# Reading a nanobody's interface with a bacterial chemotaxis protein

The target is a chemotaxis protein from Alphaproteobacteria, possibly a single domain of it. The binder is a nanobody (VHH) of 126 residues.

Target sequence: MILPERVLTFTLGGEGFAIDAQCVREILEVPAITRVPGAPPFADGLVNVRGAIVPLADLSVAFDLERTCPDHEDTRVIVIETLVADEPATIGILAEKVNNVIAMDGVTVEAAPPVGMKWRSDFITGIARRDGRFVILPDLARILAEHLAQSAHA

Starting nanobody sequence: EVQLVESGGGLVQPGGSLRLSCAASGRNFSTMNMAWFRQAPGQEREFVAGINGITEKTLYADSVRGRFTNSRDNSKNTLYLQMNSLRAEDTAVYYCAARKYYHASISTDPNDYDYWGQGTLVTVSS

A model of the two together, with the target as the first chain:
């Protein structure tokens, strides 16, 4: 298991999540959202980021958490560049609150248990412990491929 | 809300050193892109040094590269500019600035910065 050197931490549904800081391109207040009629709840909005149309993903849907409210003053869009089904993509991720950047050096990371966990273990790269709290390392490539692959072919 | 307060300016001879500090107050200093700008009399503000809020990589203006070091201490919410080998042309008011939103690129355009300190004067006099 290869861990990123640094992660950006954020909150969804009261839970701590962390993603590779190197994939983060921008952190913005939520821009005006164009809703896509009939689109799945995971990615039913589009935002304009400096002239580019960026799909907006809500990871809370993948983790069966309370939907992120885009109108709350702390809500942010984390714009990432990553691979979706082996193709480069720019995606906006909703976060209830962006917290801190932390170094992963010396952090204990455990695999998600295959049974007894509320969430799908194949969506989780690992679970970090810090200061007695858990921070979830989602498998963004896996989650995005499952939820956006149909959109990527259109 | 973010407020920035610079300190550490003063009079120094050519070849000397100064360390500027920028104390930030407000939320979540650790993700903000920050920079130092300077303005000499009759000139526009010019970029001096920037630091990426997430990666902590630094970008320097050509005129200061190798002489100035930009760094920050997140535990004290403070950005530093270590200025060595100072020259007369470094005389200016130095400003600390921060961007409201994170961007992976460090901007050299003062219009991209939302929060500004009041400035601290550095005079290099032979």
């Amino acid at each position: 298991m290869i861990l990123p050197e640094r992660v950006l931490t954020f909150t969804l549904g009261g839970e701590g999540f962390a993603i590779d800081a190197q994939c983060v391109r921008e952190i913005l207040e939520v821009p005006a959202i164009t809703r896509v009629p009939g689109a799945p709840p995971f990615a039913d909005g589009l935002v304009n980021v400096r002239g580019a149309i960026v799909p907006l993903a809500d990871l809370s849907v993948a983790f069966d958490l309370e939907r992120t409210c885009p109108d709350h003053e702390d809500t942010r869009v984390i714009v990432i560049e990553t691979l979706v089904a082996d193709e480069p993509a720019t995606i906006g991720i909703l976060a209830e609150k962006v917290n801190n950047v932390i170094a992963m050096d010396g952090v204990t990371v455990e695999a998600a248990p295959p049974v007894g966990m509320k969430w799908r273990s194949d969506f989780i790269t690992g679970i970090a412990r810090r200061d007695g709290r858990f921070v979830i390392l989602p498998d963004l490539a896996r989650i995005l491929a499952e939820h956006l692959a149909q959109s990527a072919h259109a | 809300e973010v407020q920035l307060v610079e300190s550490g300016g003063g009079l120094v001879q050519p070849g000397g050193s100064l360390r500027l500090s920028c104390a930030a107050s407000g939320r979540n200093f650790s993700t903000m892109n920050m920079a130092w700008f300077r303005q000499a009399p009759g000139q526009e503000r010019e970029f001096v040094a920037g630091i990426n809020g997430i990666t902590e990589k630094t970008l320097y203006a050509d005129s200061v590269r190798g002489r100035f070091t930009n760094s920050r201490d997140n535990s004290k919410n403070t950005l530093y500019l270590q200025m060595n080998s100072l020259r007369a042309e470094d005389t200016a008011v130095y400003y600390c600035a921060a961007r409201k939103y994170y961007h992976a690129s460090i901007s050299t355009d003062p219009n991209d910065y939302d929060y500004w300190g009041q400035g601290t004067l550095v005079t290099v006099s032979s």

The site on the target includes a strand running from Arg25 to Leu28, flanked by the loop residues Val24 and Glu29. Other strands supply Arg6, Leu8 and the stretch from Val98 to Val101, while helical Ala21 and the loop residues Arg50, Glu73 and Asp74 complete the surface.

Nothing here comes from experiment: the structures and the effects on binding are all computed predictions. Each step alters the best design so far, called the reference, and is compared with it. Numbering is sequential along each chain and follows no antibody scheme.

## Step 1: T31L

What happens when the binder's Thr31, in CDR1, becomes leucine?

Prediction: Binding is expected to stay about the same. The threonine only grazes the target's Leu8, Asn99 and Val101, whereas the longer, nonpolar leucine settles against its Val98. That packing brings no clear gain, so the starting design remains the reference.

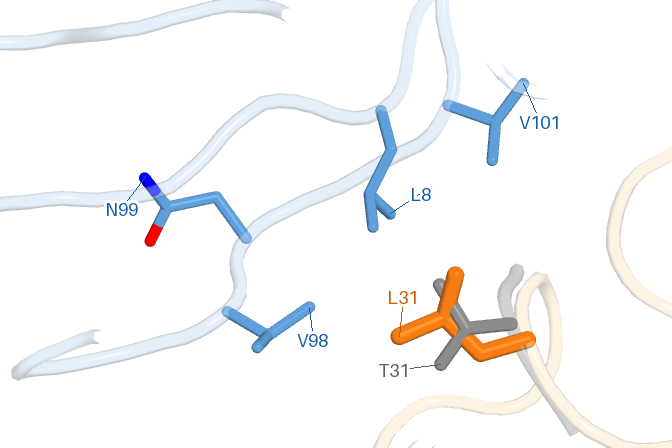
T31L beside the target's Leu8, Val98, Asn99 and Val101, with the old side chain gray, the new one orange and target residues blue. Throughout, dashed lines are the polar contacts of just the one model drawn; some don't hold up in repeat predictions, and the text doesn't count them.

## Step 2: I54F

How does phenylalanine compare with the binder's Ile54, in CDR2?

Prediction: The change is predicted to impair binding. Isoleucine rests on the target's Ala21, Val24 and Val101 and makes a backbone hydrogen bond to its Arg6. Phenylalanine keeps the packing and reaches Leu8 too, but loses that bond.

Elsewhere, the binder's Thr31 gains contact with the target's Asn100, while the binder's Arg27 loses its salt bridge to Asp74. The bulkier ring may shift how the nanobody sits. Ile54 stays.

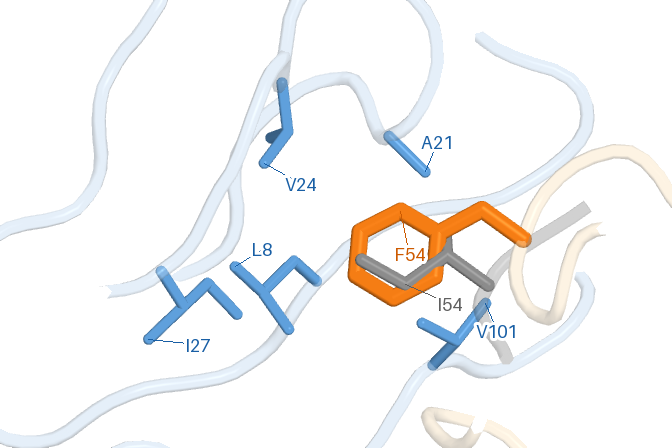
I54F with the target's Leu8, Ala21, Val24, Ile27 and Val101.

## Step 3: N28H

Does histidine in place of the binder's Asn28, in CDR1, make a difference?

Prediction: Predicted affinity is essentially unchanged. Asparagine just brushes the target's Val98, and histidine finds no lasting partner, although the binder's Thr31 now lies against the target's Ile27. Position 28 seems peripheral, and the change is not kept.

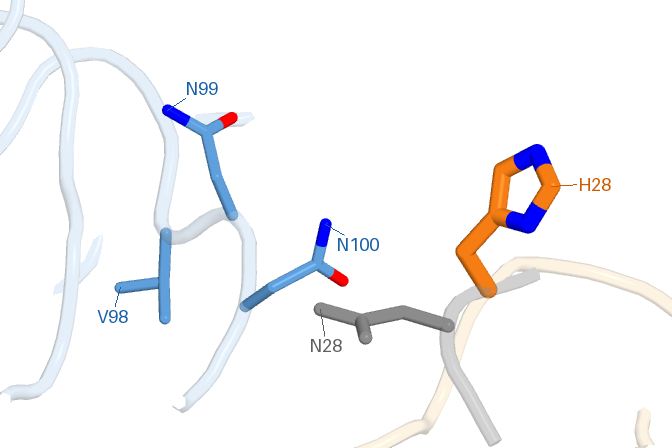
N28H near the target's Val98, Asn99 and Asn100.

## Step 4: A104V

What follows from replacing the binder's Ala104, in CDR3, with valine?

Prediction: The variant is predicted to bind better. Both residues form a backbone-to-backbone hydrogen bond with the target's Arg25 and pack against it, so the contacts alone do not explain the gain. Valine may cover more of the arginine's long side chain, and its branched shape generally suits an extended backbone. This design becomes the reference.

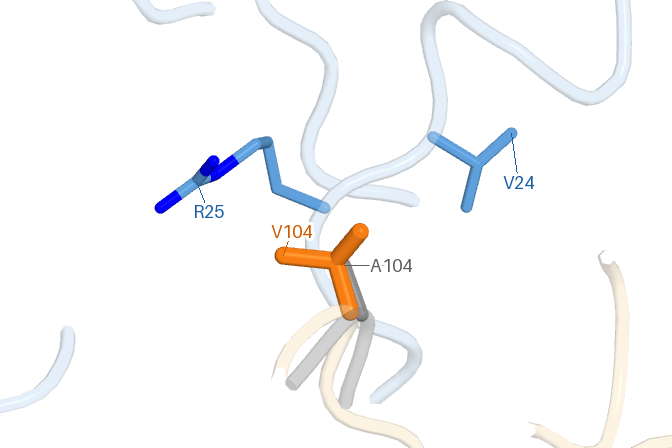
A104V next to the target's Val24 and Arg25.

## Step 5: R27I/I54Y/Y101F

What if the binder takes isoleucine at 27, tyrosine at 54 and phenylalanine at 101, one change in each CDR?

Prediction: Together they are expected to hurt binding severely, and the nanobody can no longer be placed reliably. In the reference, the binder's Arg27 forms a salt bridge with the target's Asp74, and Ile54 sits on the target's Ala21 and Val101. The binder's Tyr101 lies against the target's Leu28 and Glu29, hydrogen-bonding to the latter.

The changes remove a charge and a hydroxyl and put a ring back at 54. Their effects cannot be separated, and none is kept.

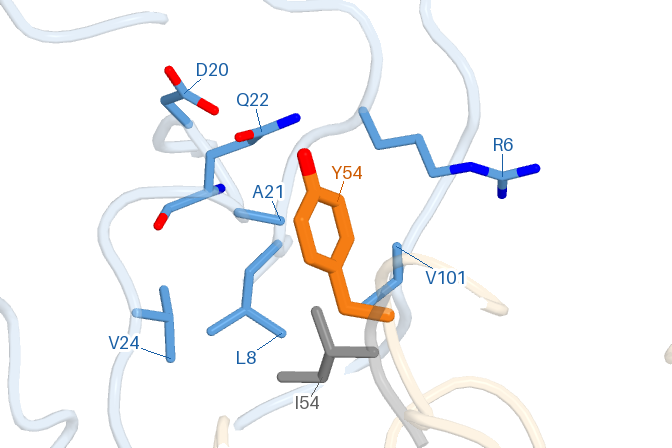
I54Y among the target's Arg6, Leu8, Ala21, Val24 and Val101.

## Step 6: S30G/R99G/Y102N

How does the binder respond to glycines at 30 and 99 along with asparagine at 102?

Prediction: Predicted affinity is far lower, with no dependable model of the complex. The binder's Ser30 normally hydrogen-bonds to the target's Asn100, while its Arg99 has no regular partner. Its Tyr102 stretches across the target's Val24, Arg25, Glu26 and Ile27, pairing backbones with Ile27.

Asparagine offers much less surface than that ring, and glycines can loosen loops, so either could contribute. The reference stands.

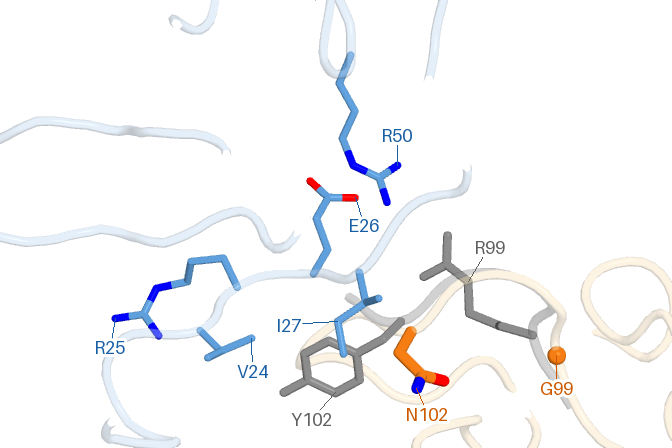
Y102N and R99G with the target's Val24 to Ile27 and Arg50.

## Step 7: S30N/T31L/E56D

What comes of combining asparagine at 30 and leucine at 31 in CDR1 with aspartate at 56 in CDR2?

Prediction: The combination is computed to be favorable. The binder's Asn30 preserves serine's hydrogen bond to the target's Asn100, and its shorter Asp56 preserves glutamate's salt bridge to Arg6. Where threonine only skims the target's Leu8 and Val101, leucine packs on both and on Asn100. The binder's Thr55 also gains a backbone hydrogen bond to Arg6.

A closer fit with the polar contacts intact may explain the gain. T31L alone is neutral in step 1, and no single change can be credited. All three enter the reference.

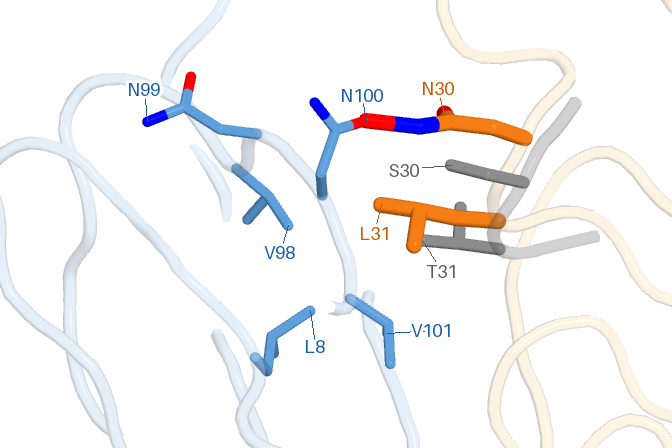
T31L and S30N beside the target's Leu8 and Val98 to Val101.

## Step 8: N28T/M32A/Y101I

What is the effect of threonine at 28 and alanine at 32 in CDR1, together with isoleucine at 101 in CDR3?

Prediction: The set is predicted to improve binding. The binder's Asn28 only grazes the target's Arg76 and Val98, and Thr28 has no persistent contact. Neither does position 32, before or after. Isoleucine at 101 gives up tyrosine's packing and hydrogen bond with the target's Glu29, keeps Leu28 and adds Glu26.

Meanwhile, the binder's Phe29 comes to rest on the target's Ile27 and Val98, and its Thr55 and Asp56 lose their links to Arg6. New nonpolar packing may outweigh the lost polar contacts, though the responsible change is unknown. This variant is now the reference.

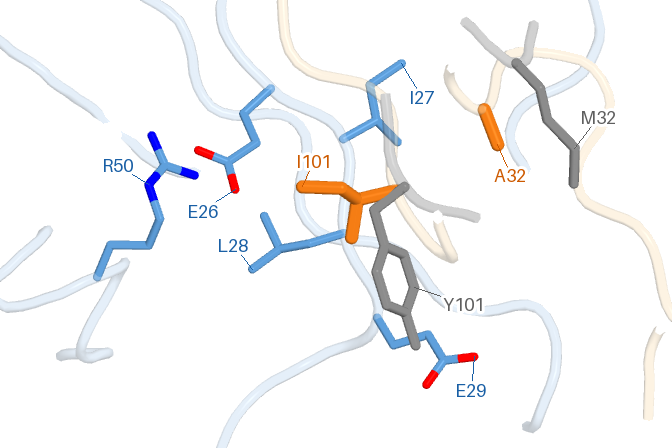
Y101I and M32A with the target's Glu26 to Glu29 and Arg50.

## Step 9: S105R

What does arginine do in place of the binder's Ser105, in CDR3?

Prediction: Little effect on binding is expected. Serine makes no sustained contact, and arginine brings a positive charge near the target's positive Arg25. A flexible side chain with access to water might soften that repulsion. Ser105 is retained.

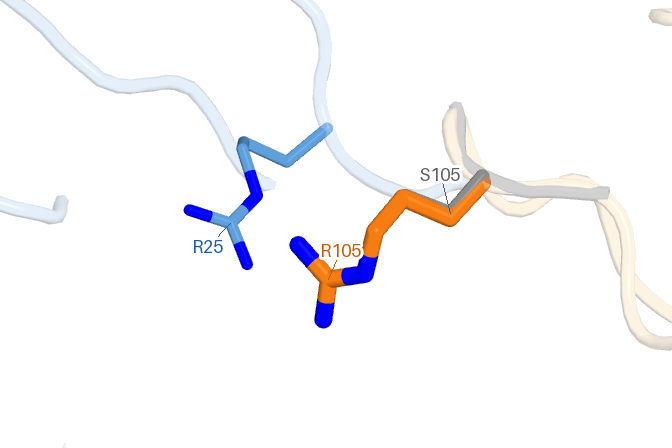
S105R near the target's Arg25.

## Step 10: F29R/Y102K/H103Y

How does the binder fare with arginine at 29, lysine at 102 and tyrosine at 103?

Prediction: It is predicted to bind much worse, and its position on the target becomes uncertain. In the reference, the binder's Phe29 covers the target's Ile27 and Val98, and Tyr102 spans the target's Val24 to Ile27. The binder's His103 packs on Glu26 and hydrogen-bonds to Arg50.

Swapping contacting rings for charged chains plausibly costs packing, but the blame cannot be divided. The reference is unchanged.

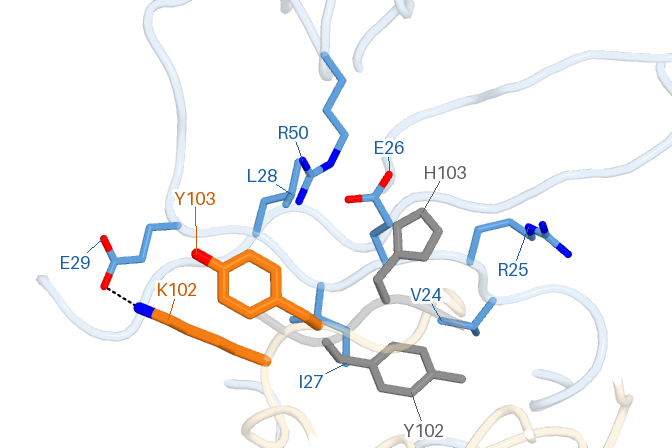
Y102K and H103Y along the target's Val24 to Glu29, with Arg50.

## Step 11: R27D/F29V/Y102E

What about aspartate at 27, valine at 29 and glutamate at 102?

Prediction: These changes are computed to be strongly unfavorable, and no trustworthy binding arrangement emerges. The binder's Arg27 now lies against the target's Glu73, so aspartate could set like charges side by side. Valine has less reach than Phe29 toward the target's Ile27 and Val98. Glutamate replaces the binder's Tyr102 ring with an acid near the target's Glu26. Any of these could matter, and none is carried forward.

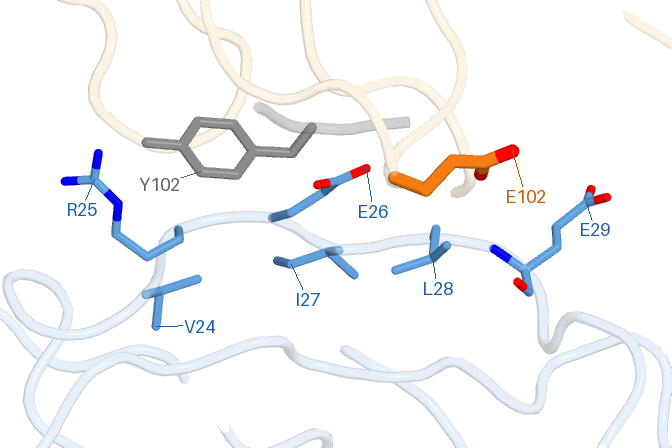
Y102E, laid onto the reference's pose, with the target's Val24 to Glu29.

## Step 12: Y102N

What happens when the binder's Tyr102 becomes asparagine with nothing else altered?

Prediction: This single change is predicted to impair binding greatly, leaving no reliable placement. Tyrosine packs along the target's Val24 to Ile27 and shares a backbone hydrogen bond with Ile27.

Asparagine could in principle make the same backbone bond, which suggests that the broad ring is what holds this segment in place. Its loss may also be enough to account for step 6. Tyr102 stays.

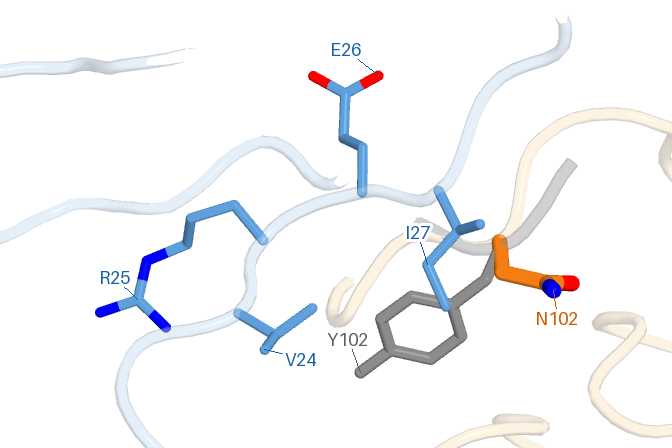
Y102N against the target's Val24, Arg25, Glu26 and Ile27.

## Step 13: I54R/Y102I/V104A

How do arginine at 54, isoleucine at 102 and a return to alanine at 104 work together?

Prediction: Predicted affinity falls sharply, and the complex cannot be modelled with confidence. Arginine puts a charge where the binder's Ile54 meets the target's Val24 and Val101 and bonds to Arg6. Isoleucine is nonpolar but lacks Tyr102's flat face for the target's strand, and alanine undoes step 4 beside the target's Arg25. The result does not show how isoleucine alone would do, and the set is dropped.

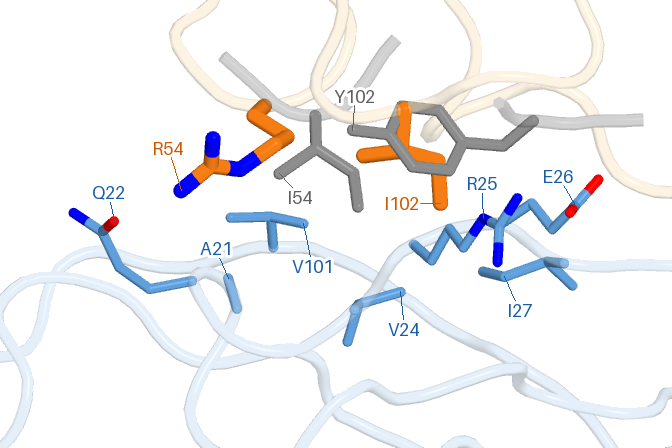
I54R and Y102I with the target's Ala21, Gln22, Val24 to Ile27 and Val101.

## Step 14: V104D

How does aspartate compare with the binder's Val104?

Prediction: The variant is expected to bind about as well as the reference. Aspartate keeps the backbone hydrogen bond and packing with the target's Arg25 and adds a salt bridge to it. The cost of drawing water away from the charges may cancel that attraction. Both residues offer Arg25 more side chain than alanine does, which may be what counts. Val104 remains.

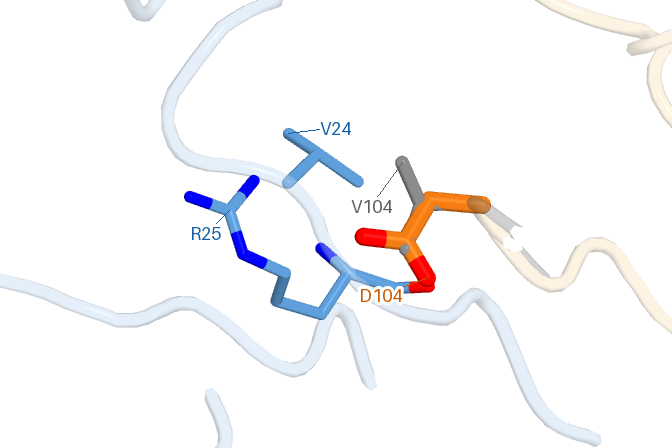
V104D next to the target's Val24 and Arg25.

## Step 15: R27M/F29L/H103W

What results from methionine at 27, leucine at 29 and tryptophan at 103?

Prediction: The trio is expected to hurt binding badly. The binder's Met27 loses arginine's contact with the target's Glu73, and its Leu29 loses phenylalanine's hold on Ile27 and Val98. Tryptophan packs on the target's Glu26 and Arg50 but lacks histidine's hydrogen bond to Arg50.

The binder's Leu31 gains packing on the target's Val98 and Asn100, apparently too little to compensate. No change is isolated here, and none is kept.

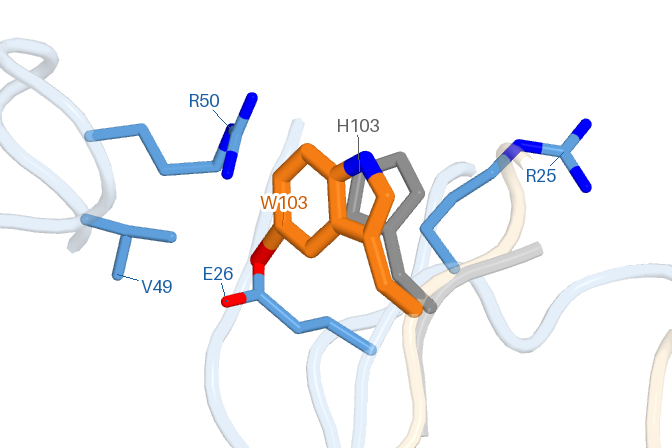
H103W with the target's Arg25, Glu26, Val49 and Arg50.

## The best design overall

The design from step 8 comes out on top, carrying N28T/S30N/T31L/M32A/E56D/Y101I/A104V. It is predicted to bind far better than the start, and its interface is modelled with confidence.

Final nanobody sequence: EVQLVESGGGLVQPGGSLRLSCAASGRTFNLANMAWFRQAPGQEREFVAGINGITDKTLYADSVRGRFTNSRDNSKNTLYLQMNSLRAEDTAVYYCAARKIYHVSISTDPNDYDYWGQGTLVTVSS

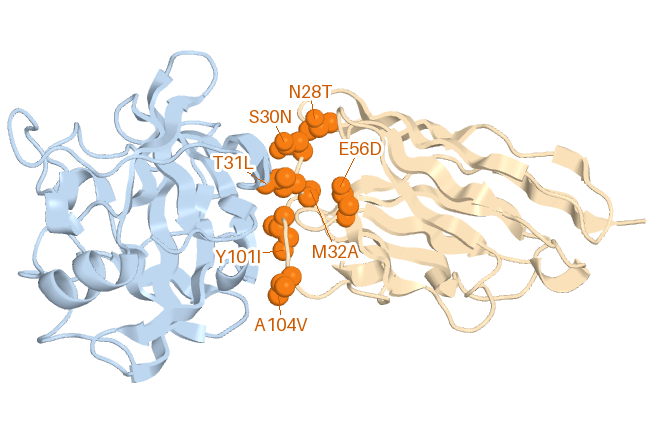
The whole final complex, with the target pale blue, the binder pale orange and side chains that differ from the start as orange spheres.

## What this target wants from a binder

The predictions favor a CDR3 that pairs its backbone with the target's Arg25 and Ile27. The binder's Tyr102 has the clearest support, since every variant replacing it does far worse, though no other aromatic residue is tested there. At 104, valine is preferred to alanine, and aspartate does about as well as valine. On either side of Tyr102, the best design has nonpolar Ile101 on the target's Glu26 and Leu28, and His103 hydrogen-bonding to the target's Arg50.

In CDR2, the predictions favor a branched aliphatic Ile54 against the target's Val24 and Val101. In CDR1, they favor Phe29 on the target's Ile27 and Val98, a polar Asn30 bonding to Asn99 and Asn100, Leu31 on Val101, and Arg27 beside Glu73. The CDR1 preferences, like those at 101 and 103, rest on grouped changes and are less certain.

The predictions argue against losing the ring at 102, introducing one at 54, or stripping away the contacts of 27, 29 and 103 together. They also give little reason to chase salt bridges, since adding one at 104 brings no clear gain and the best design does without the one at 56.